Side-chain swaps in a nanobody against a Lokiarchaeota SHSP domain protein

The target was an SHSP domain-containing protein from Candidatus Lokiarchaeota.

Target sequence: MSTVEKEKEMVEKKEEVAESKKSEEEIKYRIRPTRYLNYDCIENKWEMEFHLPGVPKENVKFKILNDAYSLEAKRDQALYHSSEYLPFEIDTDSVKAEYNNGLLYVSGKIKDPMADAVEIKLN

Starting nanobody, numbered sequentially along the chain: EVQLVESGGGLVQAGGFLRLSCELRGSTFSTFAVAWFRQAPGKEREFVAGMRWDGSTAEFVKGRFTISRDNAKSTVYLQMSSLKPEDTAIYFCARRSLGLLTTSEERYEYWGRGTQVTVSS

This is the structural model for those sequences.
Amino acid sequence: MSTVEKEKEMVEKKEEVAESKKSEEEIKYRIRPTRYLNYDCIENKWEMEFHLPGVPKENVKFKILNDAYSLEAKRDQALYHSSEYLPFEIDTDSVKAEYNNGLLYVSGKIKDPMADAVEIKLN
Amino acid sequence: EVQLVESGGGLVQAGGFLRLSCELRGSTFSTFAVAWFRQAPGKEREFVAGMRWDGSTAEFVKGRFTISRDNAKSTVYLQMSSLKPEDTAIYFCARRSLGLLTTSEERYEYWGRGTQVTVSS
């Protein structure tokens, strides 16, 4: 997305978000943060990075589902957001996250696809 | 065996520049991340800059430090400019088996011995 298109999109979203953020600073910009995803299906490991410049740690909300994530992070009048399905199922008990200087790093294991496997008897 | 060898440190006046080198021996660049950390006296080791497996970068010392690499020499560089006395530290090169960056030093499996950078006022 070009800088001009990003700024235009942000203005349009600002109008849509204004009435829903009454108890905090009014959201004028919605931004998709830079995201990196790396995973290894042989070792069953995954990791992600998100760049959230200027966002204090307490304003970062990161949620994991079985095969998806949801990120919302607020800075002044900007809302960083990212939600996507992943090409694997997450072992949710293995997930670890760390945040420092605007860099959110998340890692975990891929759920064993055979964990719920049922052996079929041969006749 | 993977070995990381830093060089290029030294004494420099405030406002000066240095280029640190990290030669990676025993491996190629294709699947891992490399980062520079620094440790000032009495402080914990902190992330400075890094390069992911795909060549993209994260640089925490905005506008002053730039990371780059030379694949033919298996070397990663940290170009430091506009140096300040606060930049005085031992600078370490580190590598991890996964391709993304993290600020947590415990996630880097291989470390160099470090090179001293001293910035005088």

All structures and binding effects described here were computed, not measured.

The first variant swapped G to E at position 99 in the nanobody's CDR3, where the glycine backbone hydrogen-bonded to target E47. Predicted affinity fell, and the starting design remained the incumbent. No reliable binding geometry emerged, but a carboxylate so close to E47 would probably be repelled.

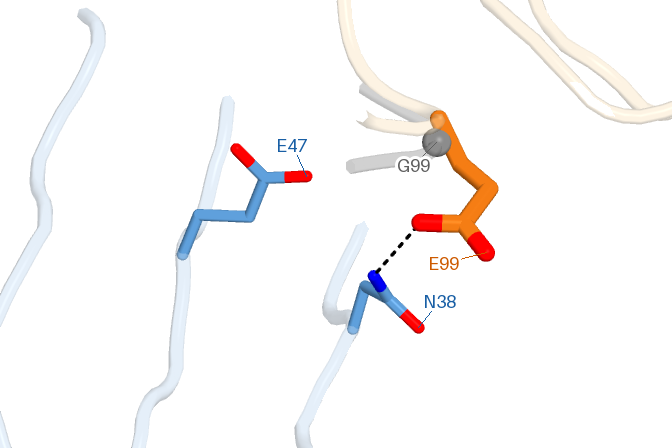
G to E at position 99 near target N38 and E47, with the old side chain gray, the new one orange and target residues blue. Each close-up shows one of several predicted models, with close polar atoms joined by dashes; the discussion ignores those that don't recur across predictions.

Three CDR3 swaps came together: R to K at position 96, L to I at 100 and T to I at 103. R96 had formed a salt bridge with target E47 and a hydrogen bond with Y105. L100 had lain across target Y36, L37, N38, E47, M48 and E49, its backbone bonded to E47, and T103 had rested on N100. The variant was predicted to bind far worse and could not be placed with confidence. Branching close to the backbone may fit poorly at 100, although no swap was isolated.

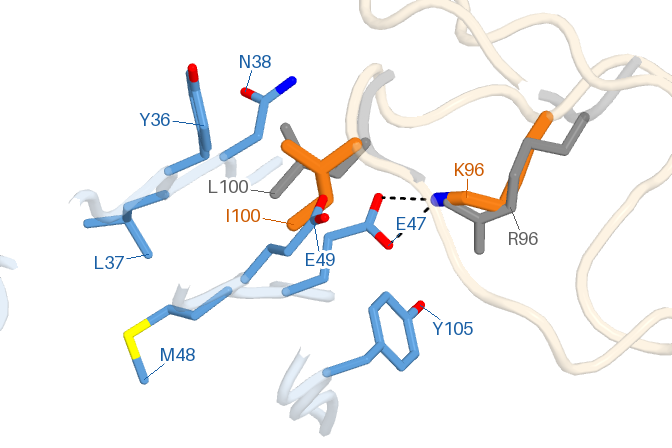
The swaps at 96 and 100, with target Y36 to N38, E47 to E49 and Y105.

Another variant combined L to F at position 100, L to P at 101 and R to Q at 107. Next to the broad L100 contact, the L101 backbone had hydrogen-bonded to target E49. R107 had paired with target E98, leaned on Y105 and hydrogen-bonded to the target's S107. Predicted affinity fell steeply, and the pose was uncertain. Any swap could have contributed: phenylalanine adds bulk, proline lacks a backbone NH, and glutamine cannot form a salt bridge.

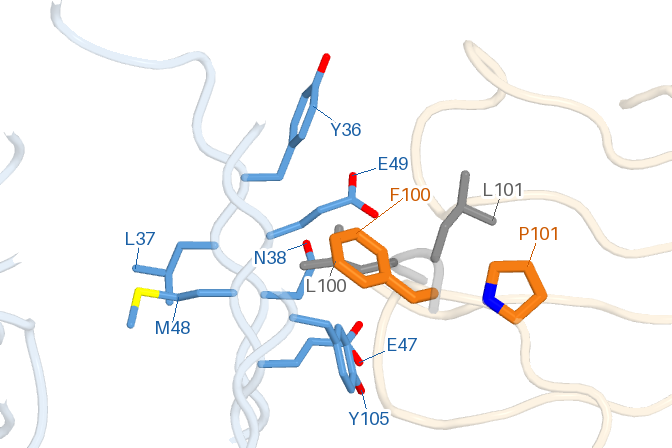
The swaps at 100 and 101, with target Y36 to N38, E47 to E49 and Y105.

T to R at position 102 replaced a small residue that hydrogen-bonded to target E98 and sat against Y105. The result was a large drop in predicted affinity, with no dependable model of the complex. Arginine complements glutamate in charge, but it may simply have been too large for this site.

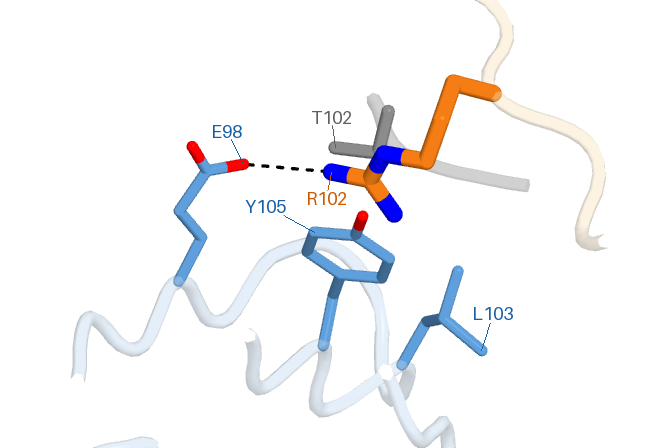
T to R at position 102 beside target E98, L103 and Y105.

L to M at position 98 altered a CDR3 side chain that lay against target E47. Predicted affinity rose, and this variant became the incumbent. M98 kept the E47 contact and also reached target K45. Its longer, unbranched side chain probably settled more easily along the aliphatic stems of these charged residues.

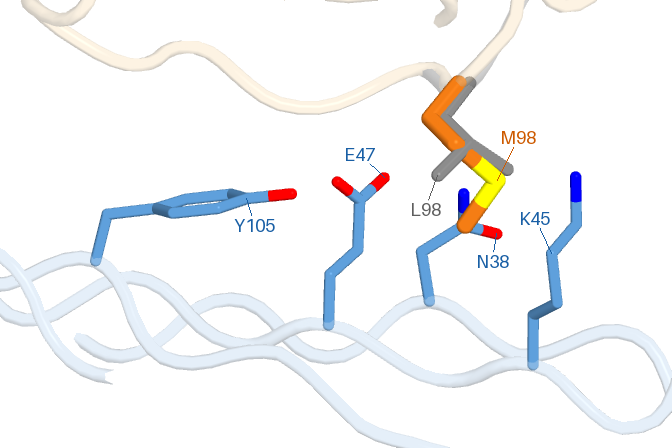
L to M at position 98 among target N38, K45, E47 and Y105.

With M98 retained, a variant swapped R to V at position 96, G to A at 99 and L to N at 100. All three original residues had engaged target E47, with R96 also bonding to Y105 and L100 spanning the neighboring strands. It was predicted to bind much worse, and its placement was unresolved. Removing a positive charge and a hydrophobic anchor together was a plausible cause, and the alanine's share was unknown.

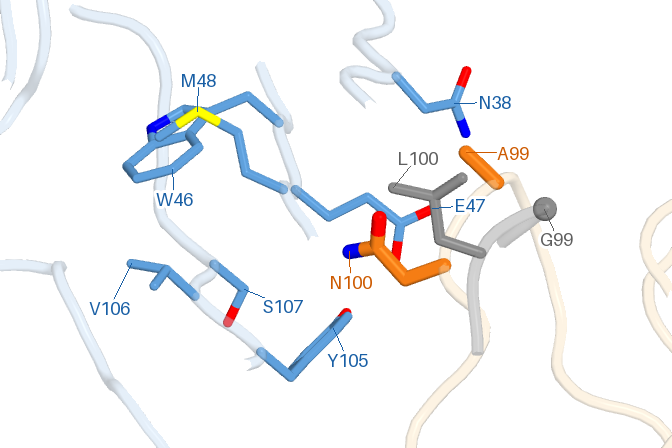
The swaps at 99 and 100, laid onto the earlier design's pose, with target N38, W46 to M48 and Y105 to S107.

L to Y at position 101 changed a residue that met target E49 through its backbone. Predicted affinity fell sharply, and no trustworthy pose was found. Tyrosine can make the same backbone bond, so the earlier contacts did not explain the loss. The ring may have crowded its surroundings or reshaped the loop.

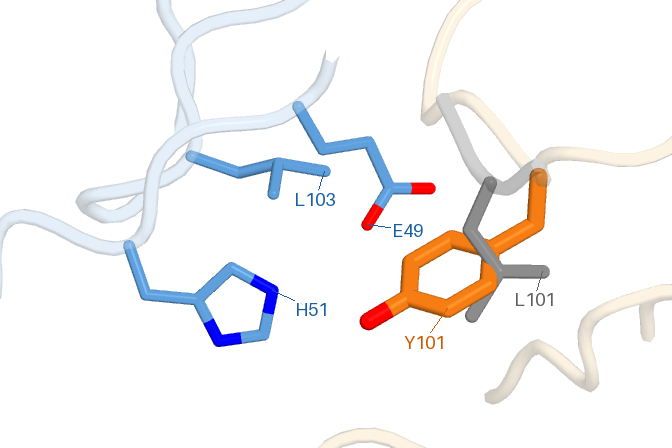
L to Y at position 101 near target E49, H51 and L103.

In CDR1, F to H at position 32 replaced a residue with no consistent target contact. This variant was predicted to bind better and took over as the incumbent. H32 did not engage the target steadily either, leaving the gain unexplained by contacts. An indirect effect on the neighboring loops was possible.

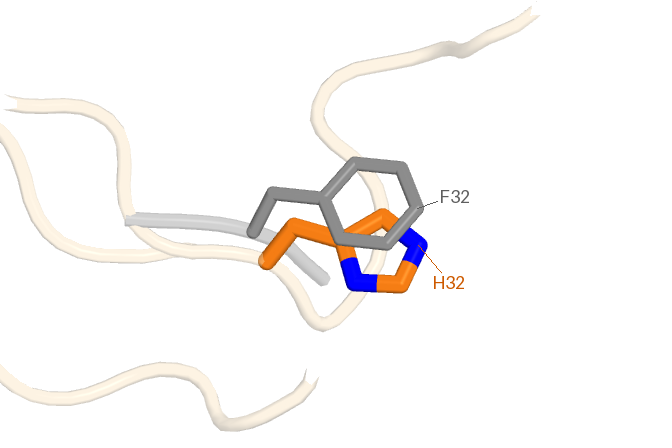
F to H at position 32, with no target residue close enough to be drawn.

On the design carrying H32 and M98, R to N at position 96 replaced the residue that bonded to target E47 and Y105. Predicted affinity dropped heavily, and the binding mode became uncertain. Asparagine is short and neutral, so it presumably lacked both the reach and the charge to hold E47.

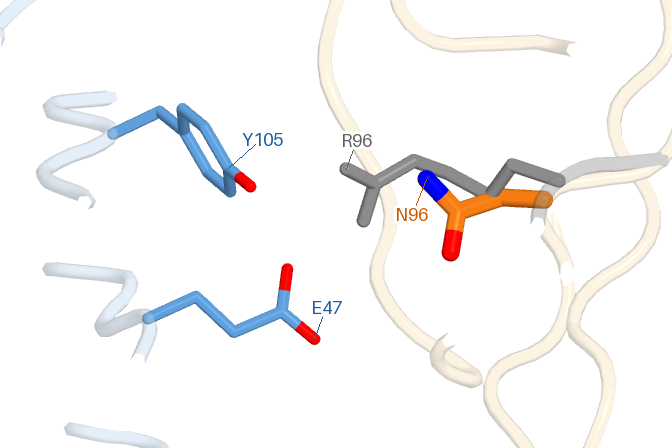
R to N at position 96, laid onto the earlier design's pose, with target E47 and Y105.

S to L at position 56 in CDR2 was combined with G to F at 99 and L to F at 101. S56 had only grazed target Y36, whereas G99 and L101 had made backbone bonds to E47 and E49. The combination was predicted to bind far worse, with no convincing pose. Two added rings may have kept CDR3 from lying against the target strand, though the swaps could not be judged separately.

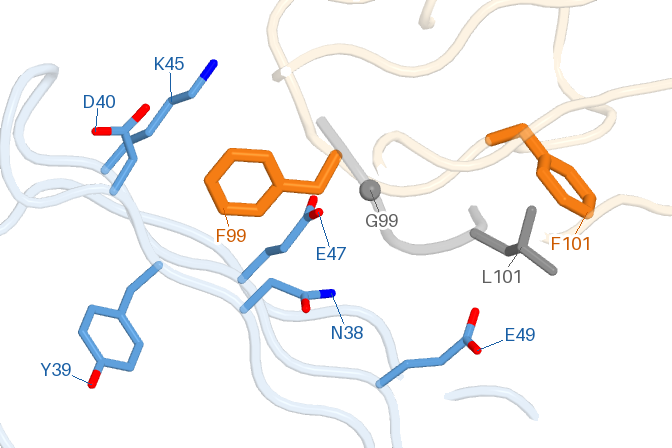
The phenylalanine swaps at 99 and 101, with target N38 to D40, K45, E47 and E49.

L to R at position 101 put a positive charge on the residue whose backbone bonded to target E49. A large fall in predicted affinity followed, and the complex was not reliably modelled. As with tyrosine, the likeliest reading was that a larger, more polar side chain disturbed the loop, here despite a nearby acidic partner.

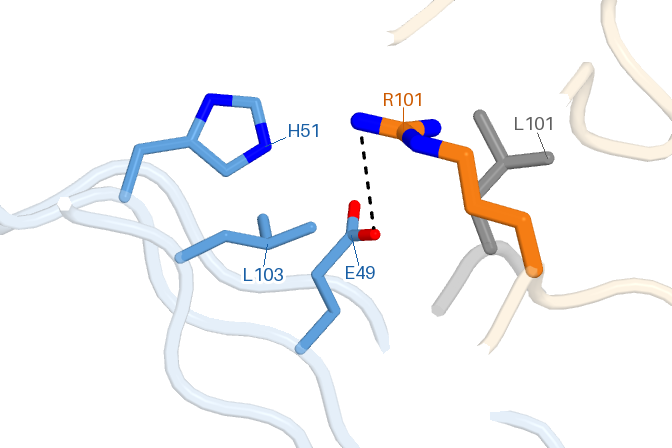
L to R at position 101 near target E49, H51 and L103.

A further variant carried S to E at position 56, M to F at 98 and L to F at 100. S56 had brushed target Y36, M98 had rested on K45 and E47, and L100 had covered Y36 to N38 and E47 to E49. It was predicted to bind far worse and had no well-defined position on the target. Rigid rings may suit these sites less than aliphatic chains, and the added negative charge could also have mattered.

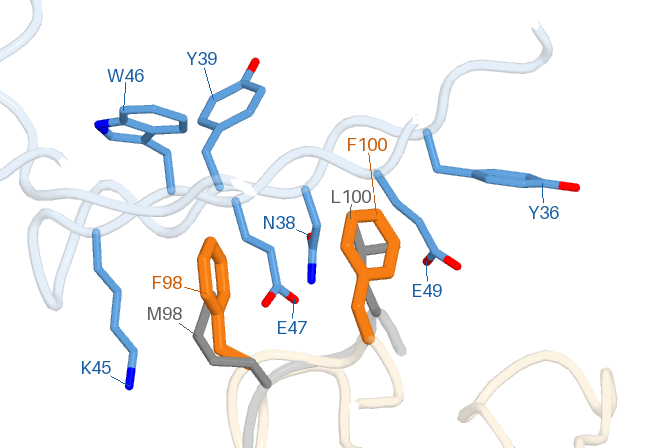
The phenylalanine swaps at 98 and 100, with target Y36, N38, Y39, K45 to E47 and E49.

W to Q at position 53 in CDR2 accompanied R to K at 96 and T to S at 102. W53 had made only marginal contact with target N38, R96 had bonded to E47 and Y105, and T102 had engaged E98 and Y105. Predicted affinity rose, making this the incumbent, with all three swaps carried forward.

Q53 now hydrogen-bonded to target N38, which M98 also contacted. K96 and S102 preserved their predecessors' interactions, consistent with a need for a positive charge and a small hydroxyl, respectively. The new amide bond may have helped, but no single swap could be credited. Lysine's acceptance here suggested that the earlier loss with K96 owed more to the accompanying isoleucines.

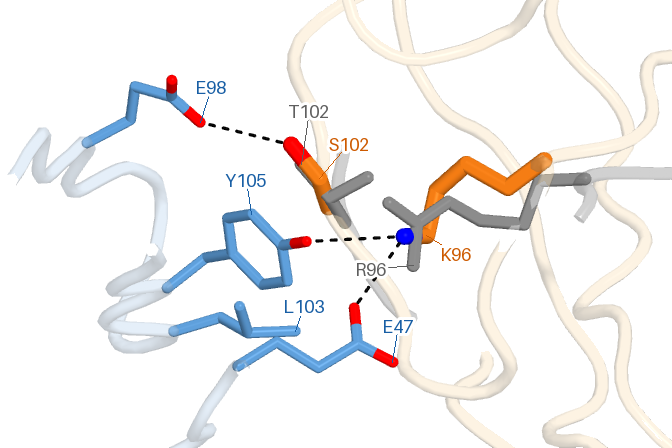
The swaps at 96 and 102, with target E47, E98, L103 and Y105.

S to L at position 102 removed the hydroxyl from a residue that bonded to target E98 and touched Y105. The variant was predicted to bind much worse, and its pose was doubtful. Leucine, like arginine, is larger and lacks a hydroxyl, which pointed to a tight polar site suited to serine or threonine.

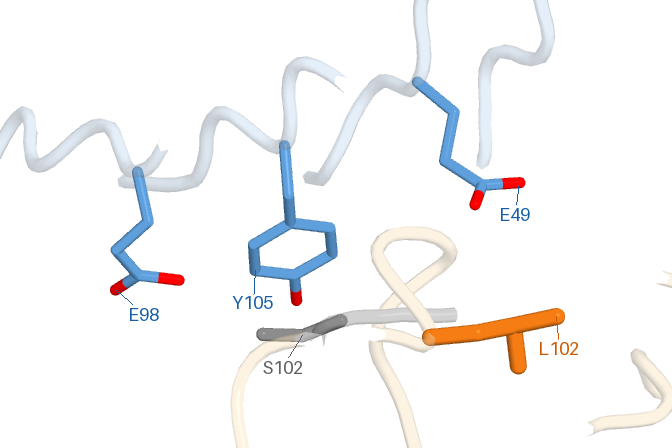
S to L at position 102, laid onto the earlier design's pose, with target E49, E98 and Y105.

G to S at position 99 was tested with L to I at 100 and S to T at 102. G99 and L100 had made backbone bonds to target E47, L100 had spanned the adjacent strands, and S102 had met E98 and Y105. Predicted affinity fell by a wide margin.

The backbone bonds survived, and T102 kept the contacts with target E98 and Y105. S99 gained a hydrogen bond to target N38 while Q53 lost its own, and I100 gave up L37 and N38 but reached Y105. Since threonine had served at 102 before, altered packing at 99 or 100 seemed the likelier cause.

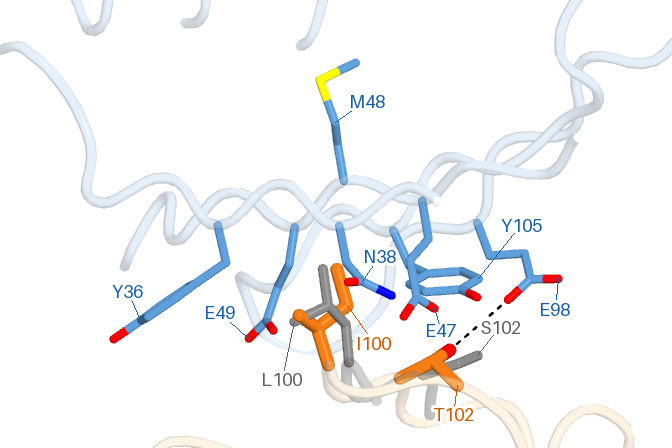
The swaps at 100 and 102, with target Y36, N38, E47 to E49, E98 and Y105.

D to N at position 54 neutralized a CDR2 residue that only skimmed target Y36. Predicted affinity was essentially unchanged, and the incumbent stayed. N54 remained peripheral, while the hydrogen bonds from R52 to target Y36 and from Q53 to target N38 disappeared. Neither bond therefore appeared decisive.

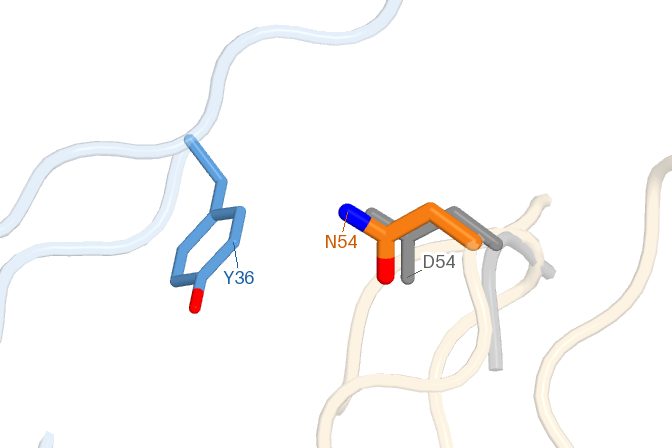
D to N at position 54 beside target Y36.

The best design overall carried H32, Q53, K96, M98 and S102. It was predicted to bind far better than the starting nanobody, with a confidently modelled interface.

Final sequence: EVQLVESGGGLVQAGGFLRLSCELRGSTFSTHAVAWFRQAPGKEREFVAGMRQDGSTAEFVKGRFTISRDNAKSTVYLQMSSLKPEDTAIYFCARKSMGLLSTSEERYEYWGRGTQVTVSS

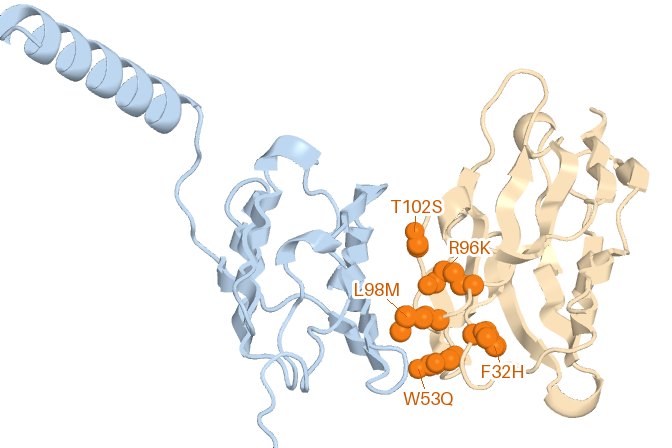
The final complex, with the target pale blue, the nanobody pale orange and the side chains that differ from the start as orange spheres.

The predictions favored a binder whose CDR3 lay along the target strand around E47, with G99 and L100 making backbone bonds and L100 covering the adjacent side chains. Flexible methionine suited position 98, against target N38 and K45 to E47. Positive residues met the target's glutamates: lysine or arginine at 96 for E47, R52 for E49 and R107 for E98. Position 102 called for serine or threonine beside target E98 and Y105. At the edges, nanobody F60 rested on target N101 and L103, and T103 on target N100. Histidine was favored at 32 for unclear reasons, and glutamine at 53 only as part of a combination.

The predictions argued against a short neutral residue at 96, an acid at 99, tyrosine or arginine at 101, and larger side chains at 102. Every variant that altered G99, L100 or L101 was predicted to bind worse, so that stretch is best preserved, although L100 was only ever changed alongside other residues.